Editing a nanobody against a Corynebacterium MmcQ/YjbR family DNA-binding protein

Target, the MmcQ/YjbR family protein: MMDGSGIYAVARQRAGEMLGSQAQRPFGPDWEVFKVCGKVFLLLTAVTGQEQMIVKADPEDGQALRQQYPFIVPGYHMNKKHWVSVYPHGELQQQLIEELVTDSYRLVVEKLPRAQRPIYPEVLR

Starting nanobody, numbered sequentially along the chain: QVQLVESGGGLVQAGGSLRLSCAASGFTDLDYWLYWYRQAPGKEREWVAAIQIEDGKTEYADSVKGRFTISRDNAKNTVYLQMNSLKPEDTAVYYCYVILDAEYWGQGTQVTVSA

All structures and binding outcomes here were predicted by computation, with no experiment behind them.

1. Put simply, Q52E with E103F made the binder stick far less tightly in the prediction. In the starting design, Gln52 of CDR2 only grazed target Lys80, while Glu103 of CDR3 lay against target Pro26 and formed a salt bridge with target Lys35. The variant could not be placed reliably, so neither edit could be singled out. The starting design remained the current lead.

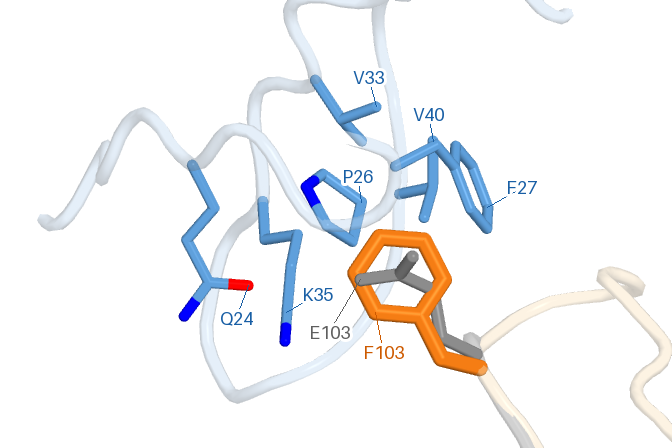
E103F near target Pro26, Phe27 and Lys35, with the old side chain gray, the new one orange and target residues blue. Throughout, dashed lines are the polar contacts of just the one model drawn; some don't hold up in repeat predictions, and the text doesn't count them.

2. For D31E with L100V, predicted binding was far lower. Binder Asp31, in CDR1, had made backbone-mediated hydrogen bonds with target loop residues Asn79 and Lys80, plus a salt bridge to Lys80. Binder Leu100, in CDR3, had hardly reached the target. No dependable complex emerged; glutamate's extra length may have disturbed the polar fit, though the edits were not separated.

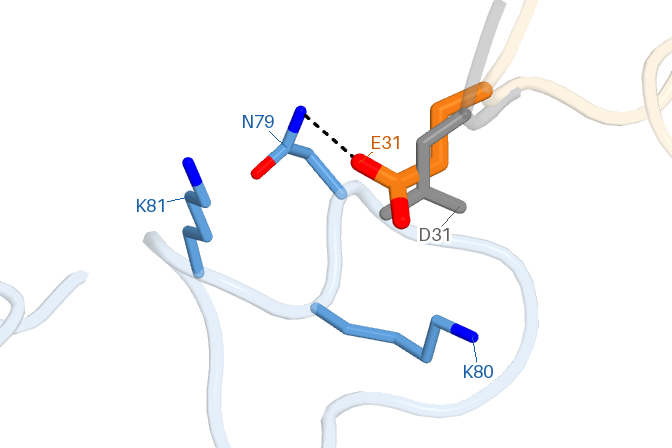
D31E beside target Asn79, Lys80 and Lys81.

3. The D29P and Y97W variant's modelled binding fell far short of the current lead's. Binder Asp29, in CDR1, had hydrogen-bonded to target Asn79, and binder Tyr97, in CDR3, had rested on target Phe27. A proline side chain cannot make that hydrogen bond, but without a trustworthy structure the cause stayed uncertain.

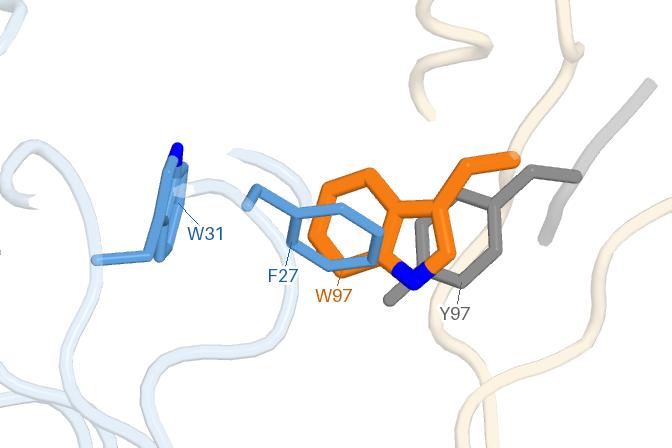
Y97W beside target Phe27 and Trp31.

4. The Y97W and E103D variant's predicted grip was about as tight as before. Binder Trp97 still met target Phe27, and the shorter Asp103 kept the salt bridge to target Lys35 while giving up packing against Pro26 and Lys35. Tryptophan's apparent acceptability here cast suspicion on D29P in trial 3. Neither edit was kept.

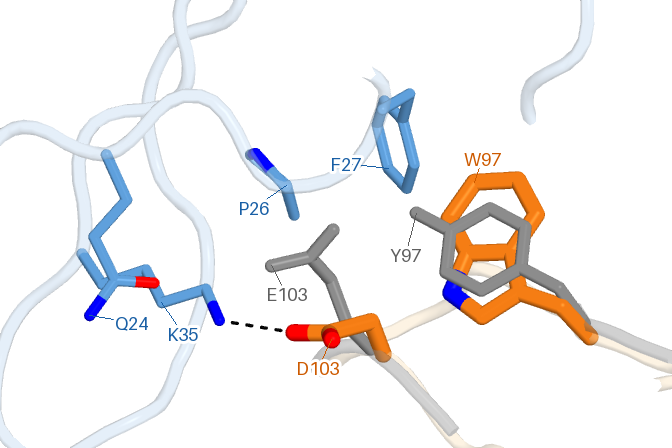
E103D and Y97W with target Pro26, Phe27 and Lys35.

5. After D29N and D31L, computed binding deteriorated sharply. The edits stripped negative charge from CDR1 where it had faced target Asn79 and Lys80, and leucine could offer no salt bridge. Lost polar pairing was a plausible cause, although the variant had no reliable placement to inspect.

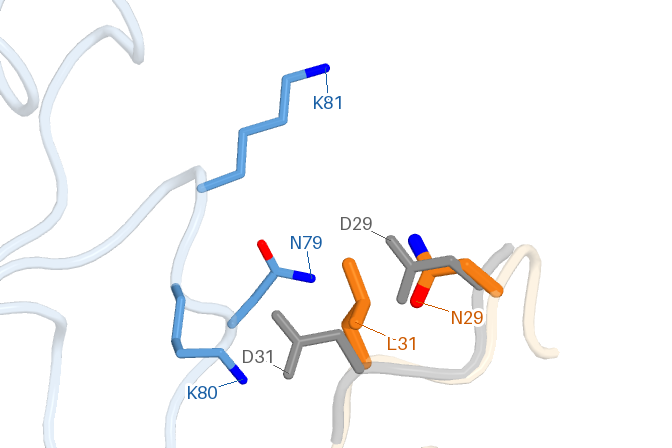
D31L and D29N, overlaid on the earlier design's pose, near target Asn79, Lys80 and Lys81.

6. It seemed that I99L with E103I left predicted affinity higher. In CDR3, Leu99 kept the contact with target Met78 and exchanged target Val40 for Leu43. Binder Ile103 gave up the salt bridge to target Lys35 and settled against target Pro26 and Phe27, nonpolar loop residues that plausibly suited a hydrocarbon side chain. Both edits were carried into the current lead.

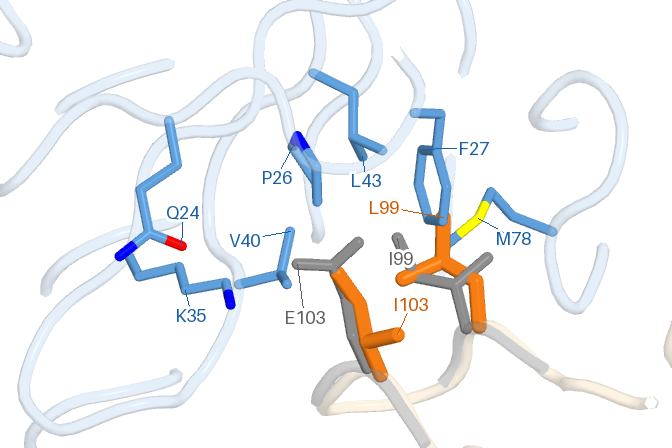
E103I and I99L among target Pro26, Phe27, Lys35, Val40, Leu43 and Met78.

7. Put simply, E59M with L99I made the modelled binder hold much less tightly. In CDR2, Glu59 had hydrogen-bonded to target His77, whereas Met59 merely brushed target Tyr76 and His77. Binder Ile99 stayed on target Met78 but touched Phe27 instead of Leu43, and binder framework residue Tyr37 lost its own contact with Phe27. This trial alone could not apportion the loss.

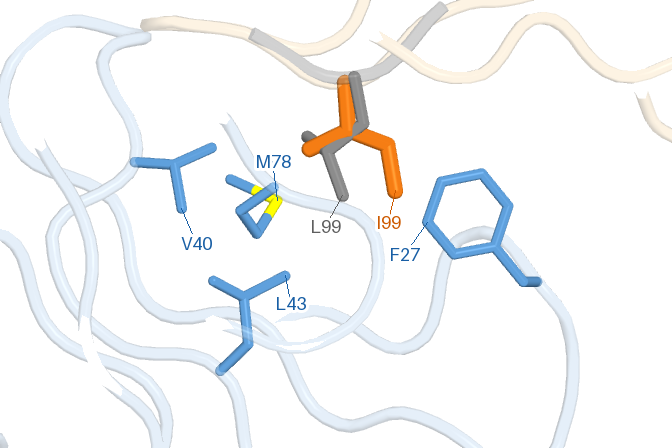
L99I among target Phe27, Val40, Leu43 and Met78.

8. For D31A, expected binding was far lower. Alanine removed the CDR1 carboxylate that had paired with target Lys80, and no credible bound arrangement was found. Because this edit came alone, it suggested that the binder depended on the Asp31 side chain itself, beyond anything its backbone supplied.

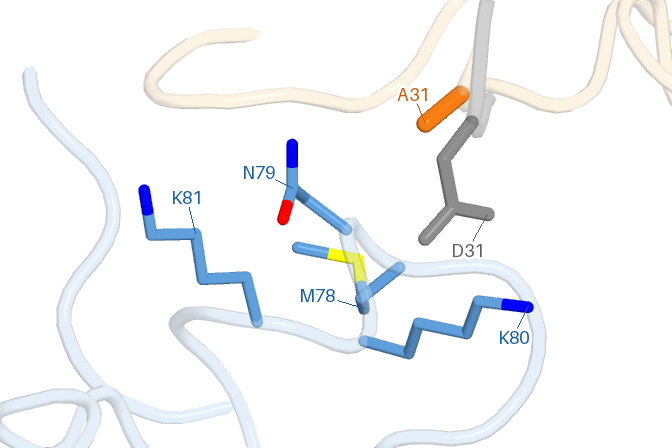
D31A beside target Met78, Asn79, Lys80 and Lys81.

9. The L99I variant's predicted binding paralleled that of the current lead, which kept Leu99. Binder Ile99 again traded target Leu43 for Phe27 while retaining Met78, so either isomer appeared to suit this hydrophobic patch. By inference, E103I accounted for most of the gain in trial 6, and E59M for most of the loss in trial 7.

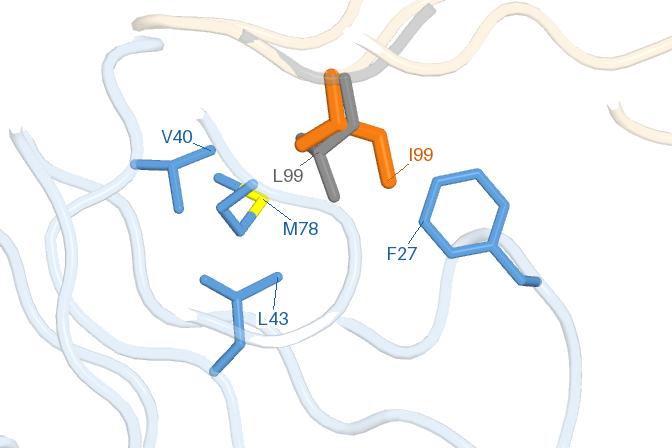
L99I with target Phe27, Val40, Leu43 and Met78.

10. The Y35Q variant's computed grip was tighter than before. At this CDR1 position, glutamine hydrogen-bonded to target His77 and lay against it, just as tyrosine had. A slimmer, more flexible polar side chain may have fitted the histidine more easily, but the contacts did not explain the gain. Y35Q joined the current lead.

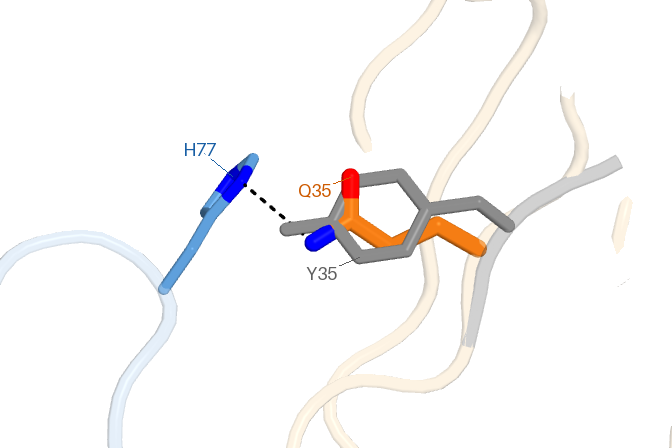
Y35Q beside target His77.

11. After E59M, predicted binding deteriorated greatly. In the current lead, binder Glu59 hydrogen-bonded to target Tyr76 and His77; Met59 leaned on those rings without bonding to them. Binder Asp29 also lost its hydrogen bond to target Asn79. Packing alone apparently could not replace a carboxylate at this part of the target loop.

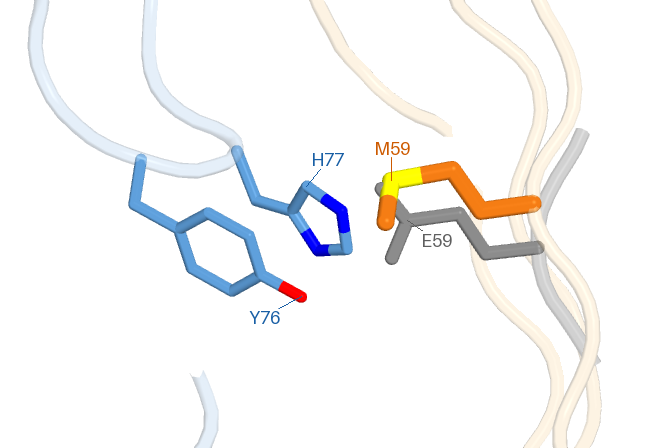
E59M beside target Tyr76 and His77.

12. It appeared that D31E with W33S left modelled affinity far lower. Both positions lay in CDR1, where Asp31 had engaged target Asn79 and Lys80 and Trp33 had pressed against target His77. Serine offered little of tryptophan's broad surface, and glutamate extended the charge outward. Either could have mattered, and the variant had no convincing bound structure.

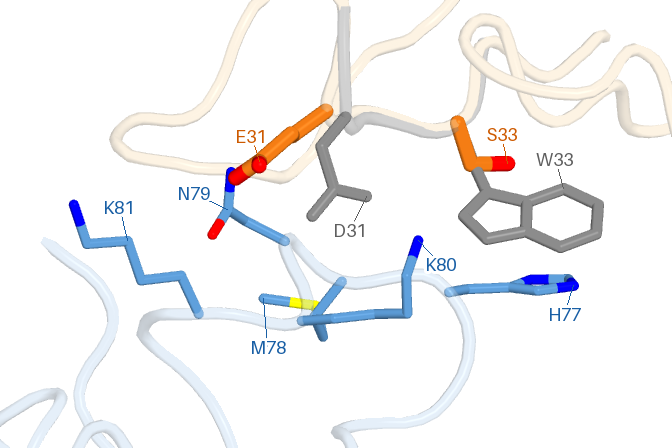
D31E and W33S, overlaid on the earlier design's pose, near target His77, Asn79 and Lys80.

13. Put simply, A50Y with Y97I was predicted to make the binder stick far less tightly. In CDR2, Tyr50 pressed on target His77, which alanine had scarcely reached, while binder Ile97 stayed on target Phe27. Binder Glu59 lost its hydrogen bonds to target Tyr76 and His77, and binder Leu99 left target Val40. New framework contacts with target Pro26 and Pro29 did not compensate. Crowding around His77 was a possible cause, though neither edit was tested alone.

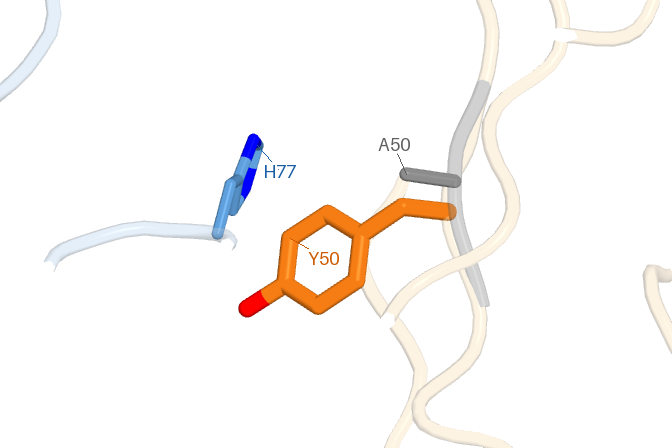
A50Y beside target His77.

14. For D31E with I103V, computed binding was much lower. Binder Glu31 preserved the backbone-mediated hydrogen bonds and reached target Lys81, but lost the salt bridge to Lys80. Binder Val103 still met target Pro26 and Phe27. Elsewhere in the binder, Asp29 lost its bond to target Asn79, Leu99 shifted from target Val40 to Phe27, and Arg45 gained a hydrogen bond to the backbone of target Pro26. The disturbed CDR1 network seemed the likelier cause.

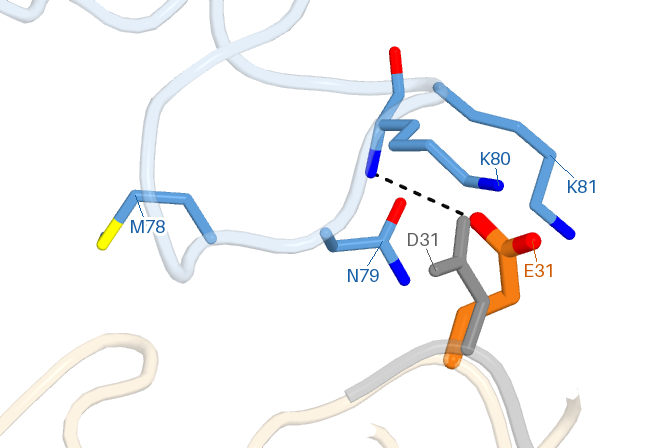
D31E with target Met78, Asn79, Lys80 and Lys81.

15. The Q52N and L100V variant outperformed the current lead in predicted binding. Like their longer predecessors, binder Asn52 only skimmed target Lys80, and binder Val100 only skimmed target Met78 and Trp83. Binder Glu59 gained packing against target Tyr76, perhaps through a small adjustment in fit, but the edited residues' own contacts did not explain the result. Both edits were carried forward.

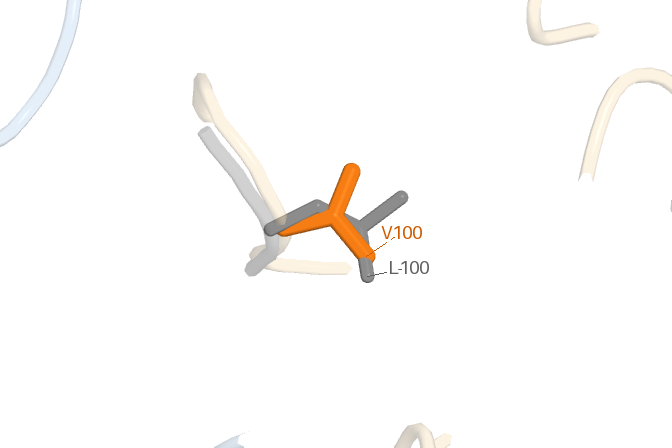
L100V, with no target residue near enough to be drawn.

16. The D29W and L99Q variant's predicted grip was far looser than before. Binder Trp29 lost the hydrogen bond to target Asn79 and found no lasting partner. Binder Gln99 kept target Met78 but lost Val40 and Leu43, as might be expected of a polar amide on a hydrophobic surface. Binder Tyr32 came against target Asn79, and binder Ile103 moved from target Pro26 to Val40. Either edit could have contributed, and neither was kept.

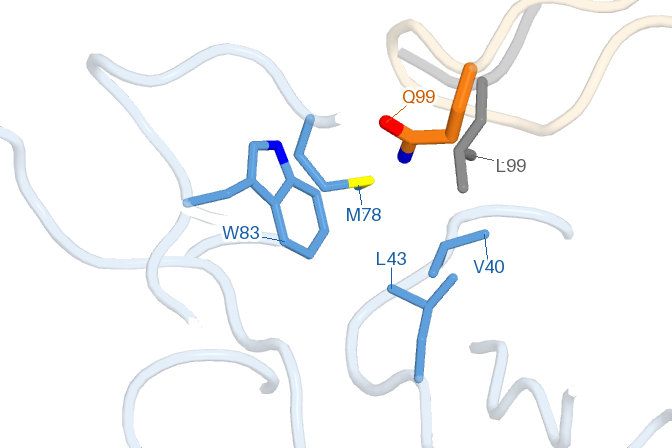
L99Q among target Val40, Leu43, Met78 and Trp83.

The best design came from trial 15 and carried Y35Q, Q52N, I99L, L100V and E103I. It was predicted to bind far better than the starting nanobody, with a confidently modelled interface.

Final sequence: QVQLVESGGGLVQAGGSLRLSCAASGFTDLDYWLQWYRQAPGKEREWVAAINIEDGKTEYADSVKGRFTISRDNAKNTVYLQMNSLKPEDTAVYYCYVLVDAIYWGQGTQVTVSA

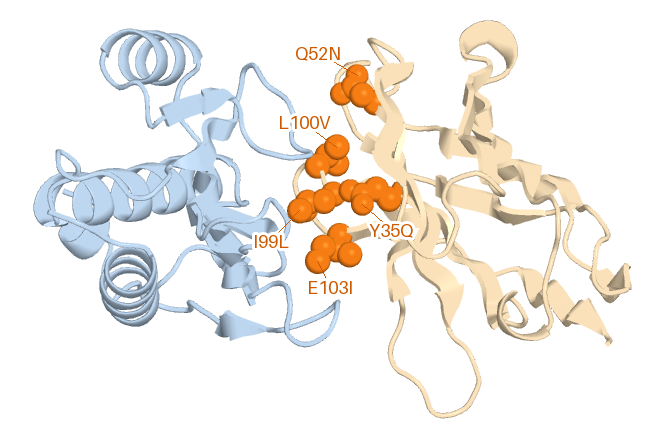
The whole final complex, with the target pale blue, the binder pale orange and side chains that differ from the start as orange spheres.

The predictions favored precise polar partners for the target loop from Tyr76 to Lys80. On the binder, these were Asp29 and Asp31 facing target Asn79 and Lys80, Glu59 bonding to target Tyr76 and His77, and Gln35 bonding to His77, with binder Trp33 resting against the same histidine.

Elsewhere they mostly favored hydrophobic side chains: leucine or isoleucine at binder position 99 against target Met78, and isoleucine at binder position 103 against target Pro26 and Phe27, where the nearby Lys35 salt bridge appeared dispensable. Binder Tyr37, Tyr97 and Trp105 supplied aromatic packing around Phe27. Binder Asp101, never edited, formed a salt bridge with target Lys39 and a backbone hydrogen bond with target Val40. The shorter Asn52 and Val100 were favored as a pair at the binder's interface edge.

The predictions most clearly disfavored removing the carboxylate of binder Asp31 or Glu59. Every variant with glutamate at binder position 31, a replacement for Asp29 or Trp33, tyrosine at 50 or glutamine at 99 also fared poorly, although each of those edits came paired with another.